Scientist: The target is the transcriptional regulator MraZ from Synergistales: MLMGTCEHRLDSKGRLVLPAKFRSELGSTVVCTVGLDRCVAVYSTDGWEKYLAKLQTLPFAKESARRFMRVVLGSADELPVDGAGRILVGAFLKDYAGLGEQVTIVGVSDHVELWNSERWNAGRDDILKDFESLAEGVGDFGV

The starting design is a 63-residue minibinder: MSEDIVVLVALVHFLYLYRDRVAERGEPFSPARFRRIFERYEERKGGFKDPAMRADIIRAFIQ

Co-folded model of the target and the binder:
Amino acid sequence: MLMGTCEHRLDSKGRLVLPAKFRSELGSTVVCTVGLDRCVAVYSTDGWEKYLAKLQTLPFAKESARRFMRVVLGSADELPVDGAGRILVGAFLKDYAGLGEQVTIVGVSDHVELWNSERWNAGRDDILKDFESLAEGVGDFGV
Amino acid sequence: MSEDIVVLVALVHFLYLYRDRVAERGEPFSPARFRRIFERYEERKGGFKDPAMRADIIRAFIQ
Repeated sequence: MLMGTCEHRLDSKGRLVLPAKFRSELGSTVVCTVGLDRCVAVYSTDGWEKYLAKLQTLPFAKESARRFMRVVLGSADELPVDGAGRILVGAFLKDYAGLGEQVTIVGVSDHVELWNSERWNAGRDDILKDFESLAEGVGDFGV
Repeated sequence: MSEDIVVLVALVHFLYLYRDRVAERGEPFSPARFRRIFERYEERKGGFKDPAMRADIIRAFIQ
């Protein structure tokens, strides 16, 4: 189970050392894609396959499912973990998450998240908590 | 980076949460109810900037 928080530097080439505690569970190849609230989500290949299988269970029209999948898959990079334990974060994902010199790396059960450290330290958006609040107001048998 | 990608990622996560909740309760997935939840998200955090993208995505849950 992936848990804990570390901070590392993104080097001038866009490489980021993955903490040793995450590398054994992530393996030698990872999949990076857009994450919630402007983070980069990092999956093991097994975790990525499970994530994709879950996406296919979402109840939406087949045409619209392709639009969702195009964004998620089109944003995804399959990246090797090099001999020094580093991944090369591509420009698209770096820009999406606003990754600067300092990156906060967070284990979140089945994946890892890469955050701009300034945003993380200033308090990240609690959108999952917001979902509960939003859903509660709608669950009263109407709109 | 496009603000619409940020909104789309939030939508996907909300779809997981809503699906799991209704499944846990033994309730059917209601596209209308989910749409209302997402509209409240849009009111709070900002929504899709591209109206064509929004229309396509909303149609996915109403159709």

How does it sit on the target?

Colleague: All the structures and binding outcomes here are computed predictions, not measurements. The binder has three helices. The first lies along a largely nonpolar surface that includes target Val34, Leu36, Leu58, Phe68 and Val71, and also reaches target Phe131. The second meets target Ile127, Phe131 and Leu134 and pairs basic side chains with nearby aspartates. The third touches target Phe60 and Arg67. This design is our template until a variant outranks it.

Scientist: Does Leu8→His/Leu11→Phe send binding up, down or leave it flat?

Colleague: Down, by prediction. Binder Leu8 rests against target Phe68 and Val71, while binder Leu11 has no stable partner. The variant cannot be placed reliably, so its contacts are unknown. A polar histidine may suit that greasy patch poorly, or the phenylalanine may disturb the binder's own packing.

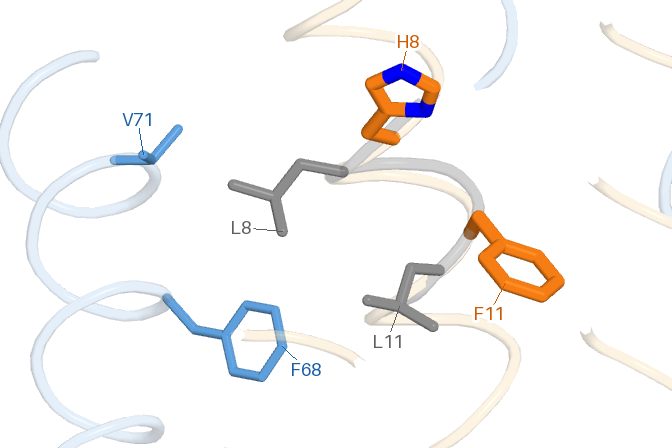
Leu8→His/Leu11→Phe laid onto the template's pose near target Phe68 and Val71, with old side chains gray, new ones orange and target residues blue. Here and below, any dashes link polar atoms that lie close in one sampled model; the discussion ignores those that don't recur across predictions.

Scientist: What does Leu15→Ala/Arg44→Val do to the strength of the complex?

Colleague: Nothing notable in the model, so the template stays. Alanine at binder position 15 still touches target Leu58 and Phe60. Valine at 44 gives up the salt bridge to target Asp130 and only grazes target Leu134. Neither original side chain seems essential in this setting.

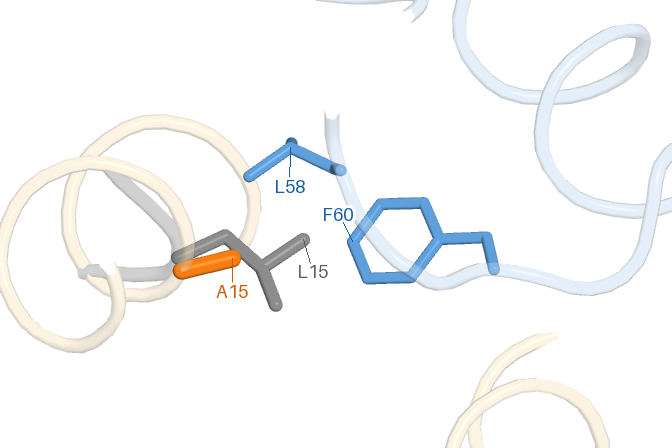
Leu15→Ala beside target Leu58 and Phe60.

Scientist: Is Arg40→Tyr/Phe61→Trp likely to hurt the interaction?

Colleague: Yes, it is predicted to hurt. In the template, binder Arg40 lies against target Leu134, and binder Phe61 against target Phe60. The variant has no trustworthy pose, so contacts cannot explain the loss or assign it to either new ring.

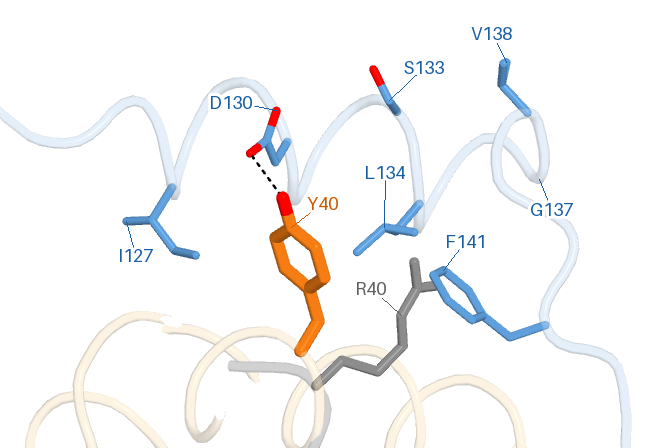
Arg40→Tyr with target Ile127, Asp130, Leu134 and their neighbors.

Scientist: Up, down or flat for Ile5→Asp/Ile57→Phe?

Colleague: Up, by a large predicted margin, and both edits enter the template. Binder Ile5 touched target Val34 and Val71. The aspartate keeps the latter contact and forms a salt bridge with target Arg67. Binder Ile57 only brushed that arginine, whereas the phenylalanine sits against target Ser64.

The pose also shifts: binder Ser2 gains a hydrogen bond to target Arg67, and binder Leu15 leaves target Phe60. Giving the arginine polar partners plausibly helps, but the two edits share the credit.

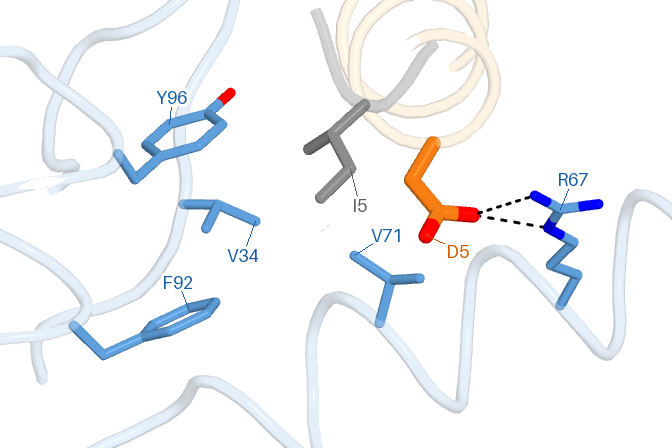
Ile5→Asp among target Val34, Arg67 and Val71.

Scientist: How does His13→Glu/Asp20→Trp affect the strength of the complex?

Colleague: The model has it weakening. Binder His13 nestles against target Gly35, Leu36, Tyr51 and Phe68. Glutamate retains only the leucine contact and a hydrogen bond to the tyrosine. Tryptophan at binder position 20 loses the salt bridge to target Lys54 and finds no lasting replacement. Either a charge in a mostly nonpolar pocket or the lost ion pair could be responsible.

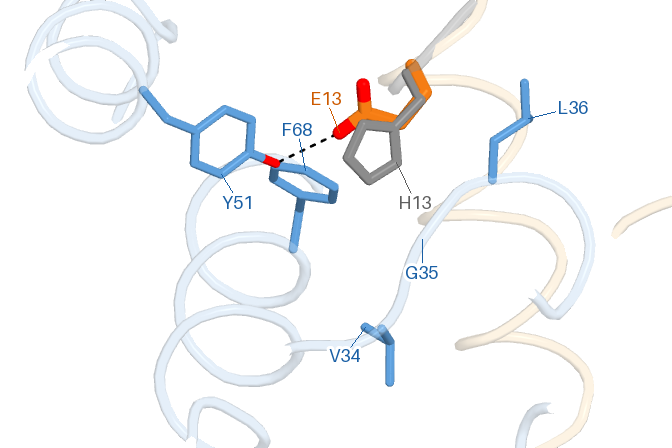
His13→Glu beside target Gly35, Leu36, Tyr51 and Phe68.

Scientist: Would Lys45→Asn harm the interaction?

Colleague: No, predicted binding stays about the same, and the template keeps lysine. Binder Lys45 pairs with target Asp37 and leans on target Ile127, while asparagine merely skims the isoleucine. That salt bridge may be worth little, as is common when water competes for the charges.

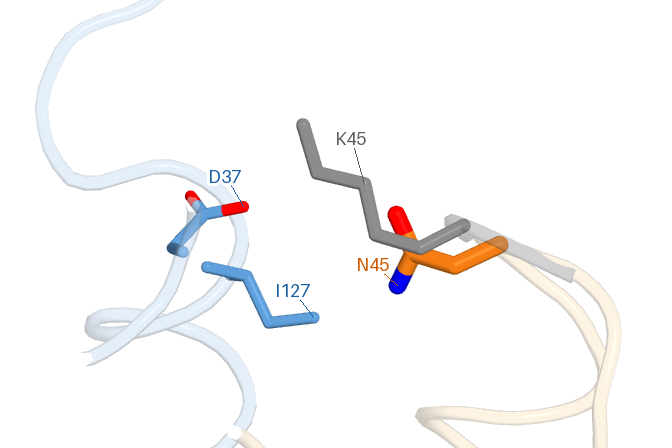
Lys45→Asn near target Asp37 and Ile127.

Scientist: Which way does binding go with Ala10→Asp?

Colleague: Sharply up in the prediction, and the edit is carried forward. Binder Ala10 hardly reaches target Leu36 and Asp37. The aspartate settles against the leucine and hydrogen bonds to the backbone of target Asp37. A short carboxylate is a good partner for a backbone NH, which may explain the gain despite the neighboring negative charge. This single edit prevails even though binder Leu8 loses touch with target Phe68.

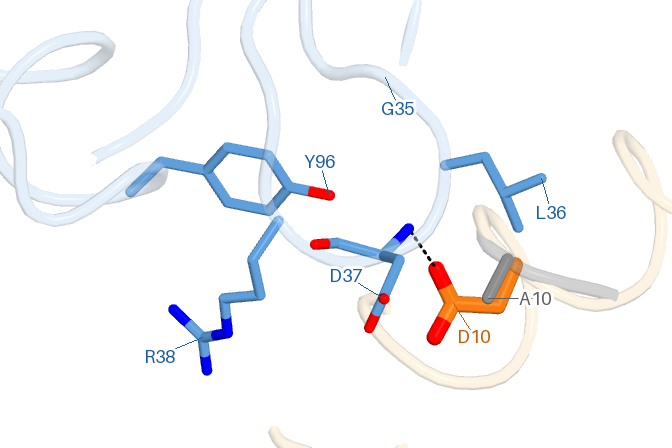
Ala10→Asp beside target Leu36, Asp37 and Arg38.

Scientist: What does Arg59→Leu/Ala60→Leu do to the complex?

Colleague: Nothing notable to its computed strength, so neither is kept. Leucine at binder position 59 replaces a like-charge approach to target Lys62 with packing. Leucine at 60 keeps alanine's contact with that lysine and adds target Pro59. However, binder Phe57 and Phe61 lose contacts, perhaps cancelling the benefit.

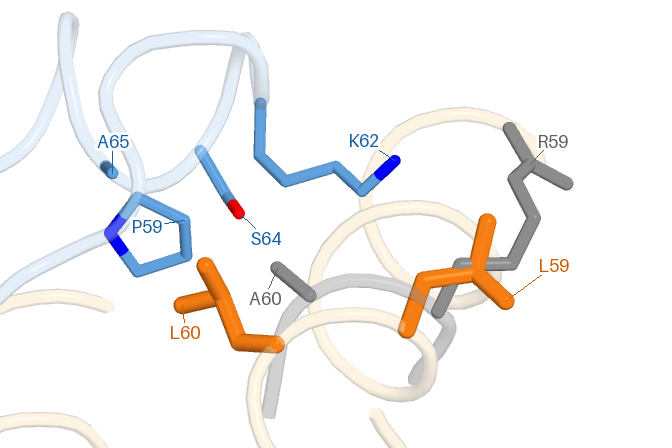
Arg59→Leu/Ala60→Leu near target Pro59 and Lys62.

Scientist: Is Asp10→Asn/Val12→Ile likely to hurt?

Colleague: Yes, weaker binding is expected. Asparagine preserves the contact with target Leu36 and the backbone bond to target Asp37, and isoleucine meets target Phe68 as valine did. The contacts therefore don't explain the drop. The lost charge or the added bulk might matter.

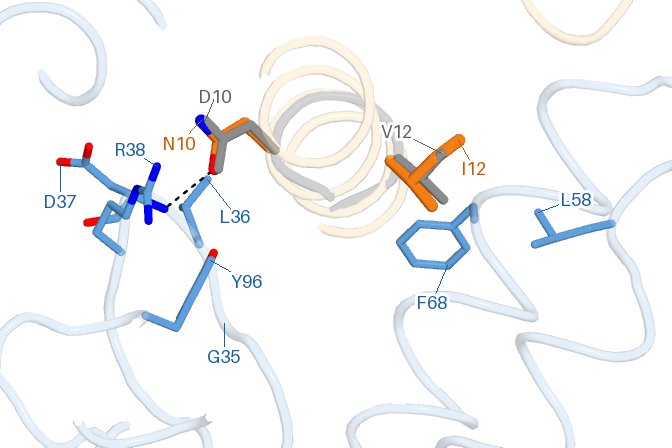
Asp10→Asn/Val12→Ile with target Leu36, Asp37, Arg38 and Phe68.

Scientist: Is binding up, down or flat with His13→Leu?

Colleague: Flat, as modelled, and histidine stays. Leucine gives up the hydrogen bond to target Tyr51 but fits against target Gly35, Leu36, Tyr51 and Phe68. Nonpolar packing apparently compensates. The earlier glutamate variant kept the bond yet ranked lower, which hints that filling this pocket matters more, although that variant carried a second edit.

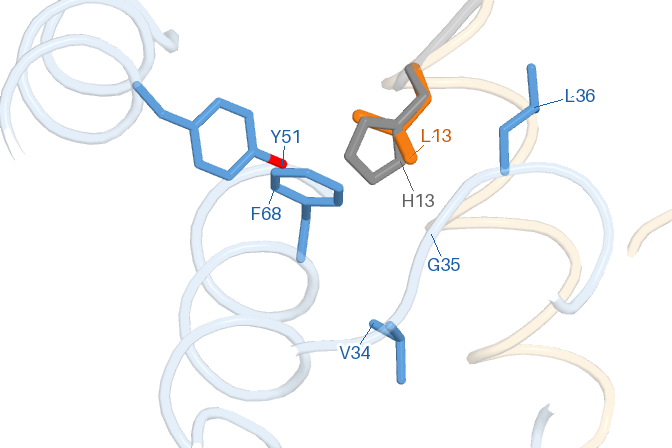
His13→Leu among target Gly35, Leu36, Tyr51 and Phe68.

Scientist: What happens to the strength of the complex with Tyr16→Ser?

Colleague: It is predicted to weaken. Binder Tyr16 spreads across target Lys54, Leu55 and Leu58, hydrogen bonding to the lysine's backbone and to target Thr57. Serine scarcely reaches the lysine. The likely cost is uncovering this patch with no other large side chain stepping in.

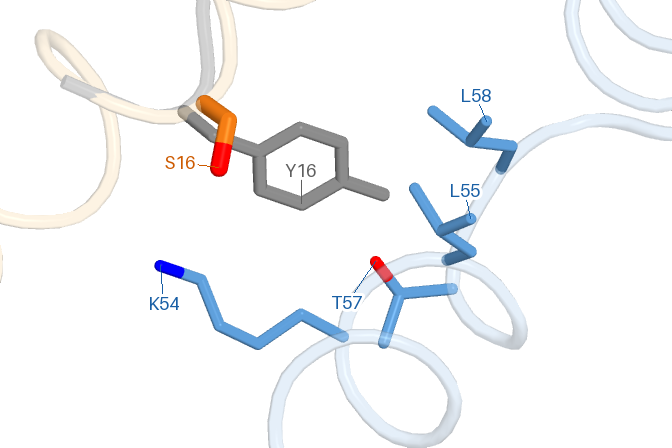
Tyr16→Ser beside target Lys54, Leu55, Thr57 and Leu58.

Scientist: Would Asp10→Ser/Arg59→Trp damage the interaction?

Colleague: Yes, severely, according to the prediction. Serine still touches target Leu36 and bonds to the backbone of target Asp37, and tryptophan rests on target Lys62 in place of a like charge. Those contacts don't account for such a fall, though elsewhere binder Phe14, Asp56 and Phe57 lose some packing. Both variants that replace binder Asp10 do worse, suggesting that its carboxylate matters, but neither isolates it.

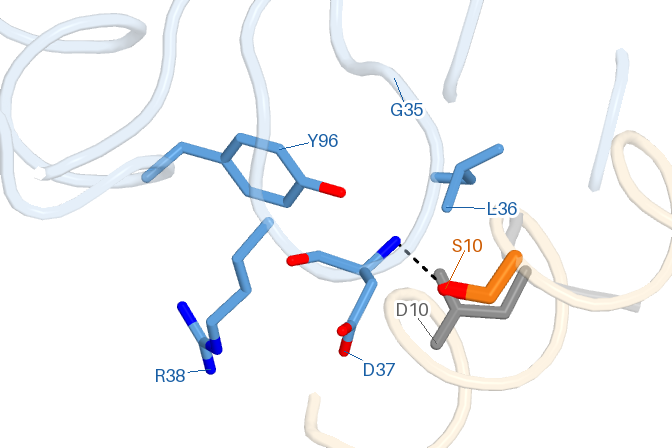
Asp10→Ser near target Leu36, Asp37 and Arg38.

Scientist: Up, down or flat with Arg40→Tyr/Lys45→Ile?

Colleague: Down, in the model. Tyrosine keeps arginine's packing against target Asp130 and Leu134, but the salt bridge to that aspartate becomes a hydrogen bond. Isoleucine drops the bridge to target Asp37 and only grazes target Ile127. Replacing binder Lys45 alone was tolerated, and Arg40→Tyr has now appeared in two poorer variants, so suspicion leans toward the tyrosine, without proof.

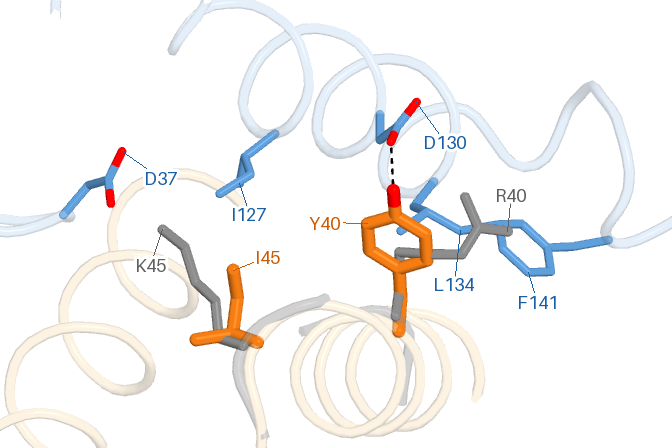
Arg40→Tyr/Lys45→Ile with target Asp37, Ile127, Asp130 and Leu134.

Scientist: What does Leu15→Trp/Tyr16→Leu do to the strength of the complex?

Colleague: It strengthens the modelled complex, and both edits join the template. Binder Leu15 has no persistent contact in the preceding template, whereas tryptophan reaches target Leu58. Leucine at 16 loses tyrosine's hydrogen bonds and only brushes target Lys54, Leu55 and Leu58. Elsewhere, binder Val12 gains target Leu58, and binder Arg25 pairs with target Glu136. The tryptophan may take over covering this patch, which the serine variant left bare, but the edits' effects cannot be separated.

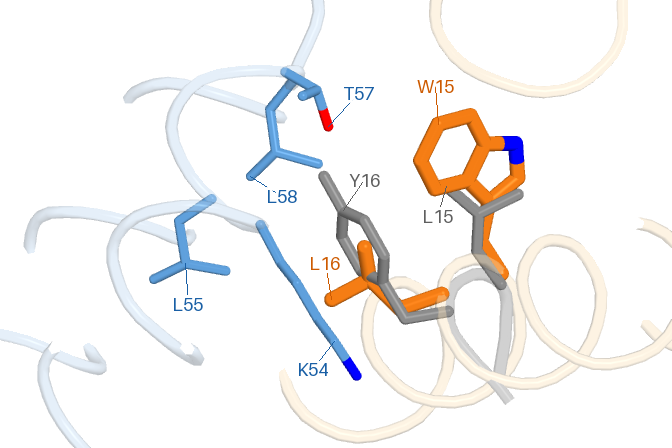
Leu15→Trp/Tyr16→Leu beside target Lys54, Leu55, Thr57 and Leu58.

Scientist: Is Ser2→Asp/Arg44→Lys likely to hurt the interaction?

Colleague: No, it is expected to stay about the same, so the template is unchanged. At binder position 2, a hydrogen bond to target Arg67 becomes a salt bridge. At 44, lysine keeps target Ile127 and Asp130 but loses arginine's bridge to target Asp126. These changes may offset each other, or both may be minor.

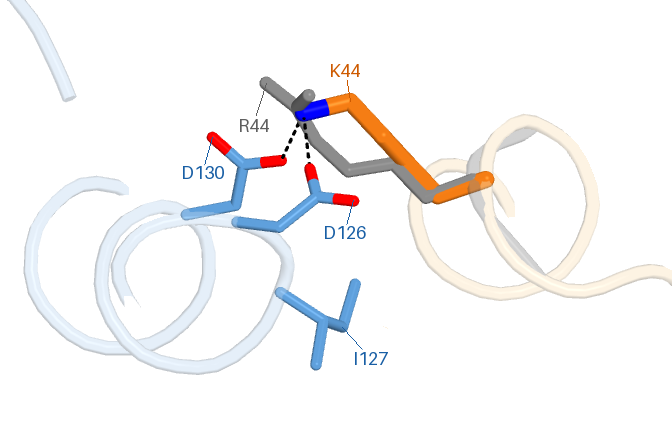
Arg44→Lys near target Asp126, Ile127 and Asp130.

Scientist: Which way does Leu8→Phe/Ile37→Tyr move binding?

Colleague: Down, by prediction. Phenylalanine adds target Phe60 and Phe68 to leucine's contacts with target Ser64 and Arg67. Tyrosine keeps target Phe131 and Leu134, trades target Ala135 for Asp130 and Phe141, and bonds to the backbone of target Ile127. Meanwhile binder Asp10 slips off target Leu36, and binder Val12 off target Leu58. The larger rings may win local contacts at the expense of the overall fit.

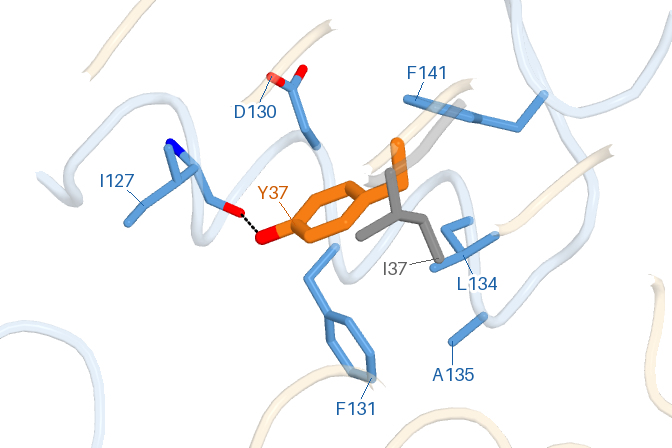
Ile37→Tyr among target Ile127, Asp130, Phe131, Leu134 and Phe141.

Scientist: Which design comes out best overall?

Colleague: The one carrying Ile5→Asp/Ala10→Asp/Leu15→Trp/Tyr16→Leu/Ile57→Phe: MSEDDVVLVDLVHFWLLYRDRVAERGEPFSPARFRRIFERYEERKGGFKDPAMRADFIRAFIQ

Its predicted binding is far better than the starting design's, and its interface is modelled with confidence.

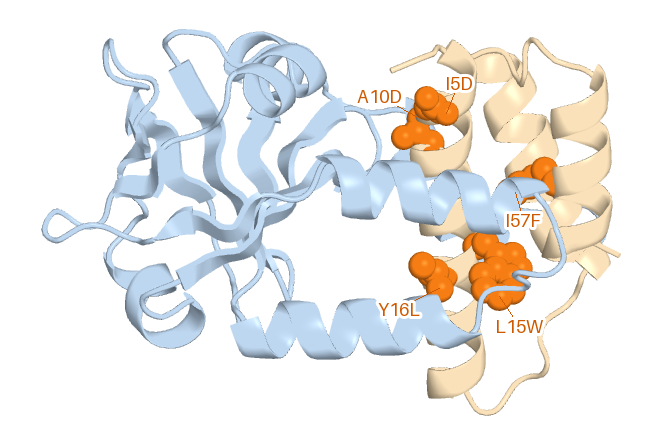
The final complex, with the target pale blue, the binder pale orange and side chains that differ from the start as orange spheres.

Scientist: So what does this target want from a binder?

Colleague: The predictions favor a largely nonpolar first helix with well-placed aspartates. The clearest case is binder Asp10, at the backbone of target Asp37. Binder Asp5, facing target Arg67, is favored together with binder Phe57, and binder Trp15, on target Leu58, together with binder Leu16. Binder position 13 accepts histidine or leucine.

In the final model, binder Phe14, Leu17, Tyr18 and Ile37 surround target Phe131. Binder arginines, including Arg40 and Arg44, meet the acidic residues nearby, though some salt bridges appear dispensable.

The predictions disfavor serine at binder position 16. On the less certain evidence of paired edits, they also disfavor neutral replacements for binder Asp10, glutamate at 13, and rings at 8, 37 or 40. Extra contacts alone do not reliably improve predicted binding, particularly when existing ones are lost in exchange.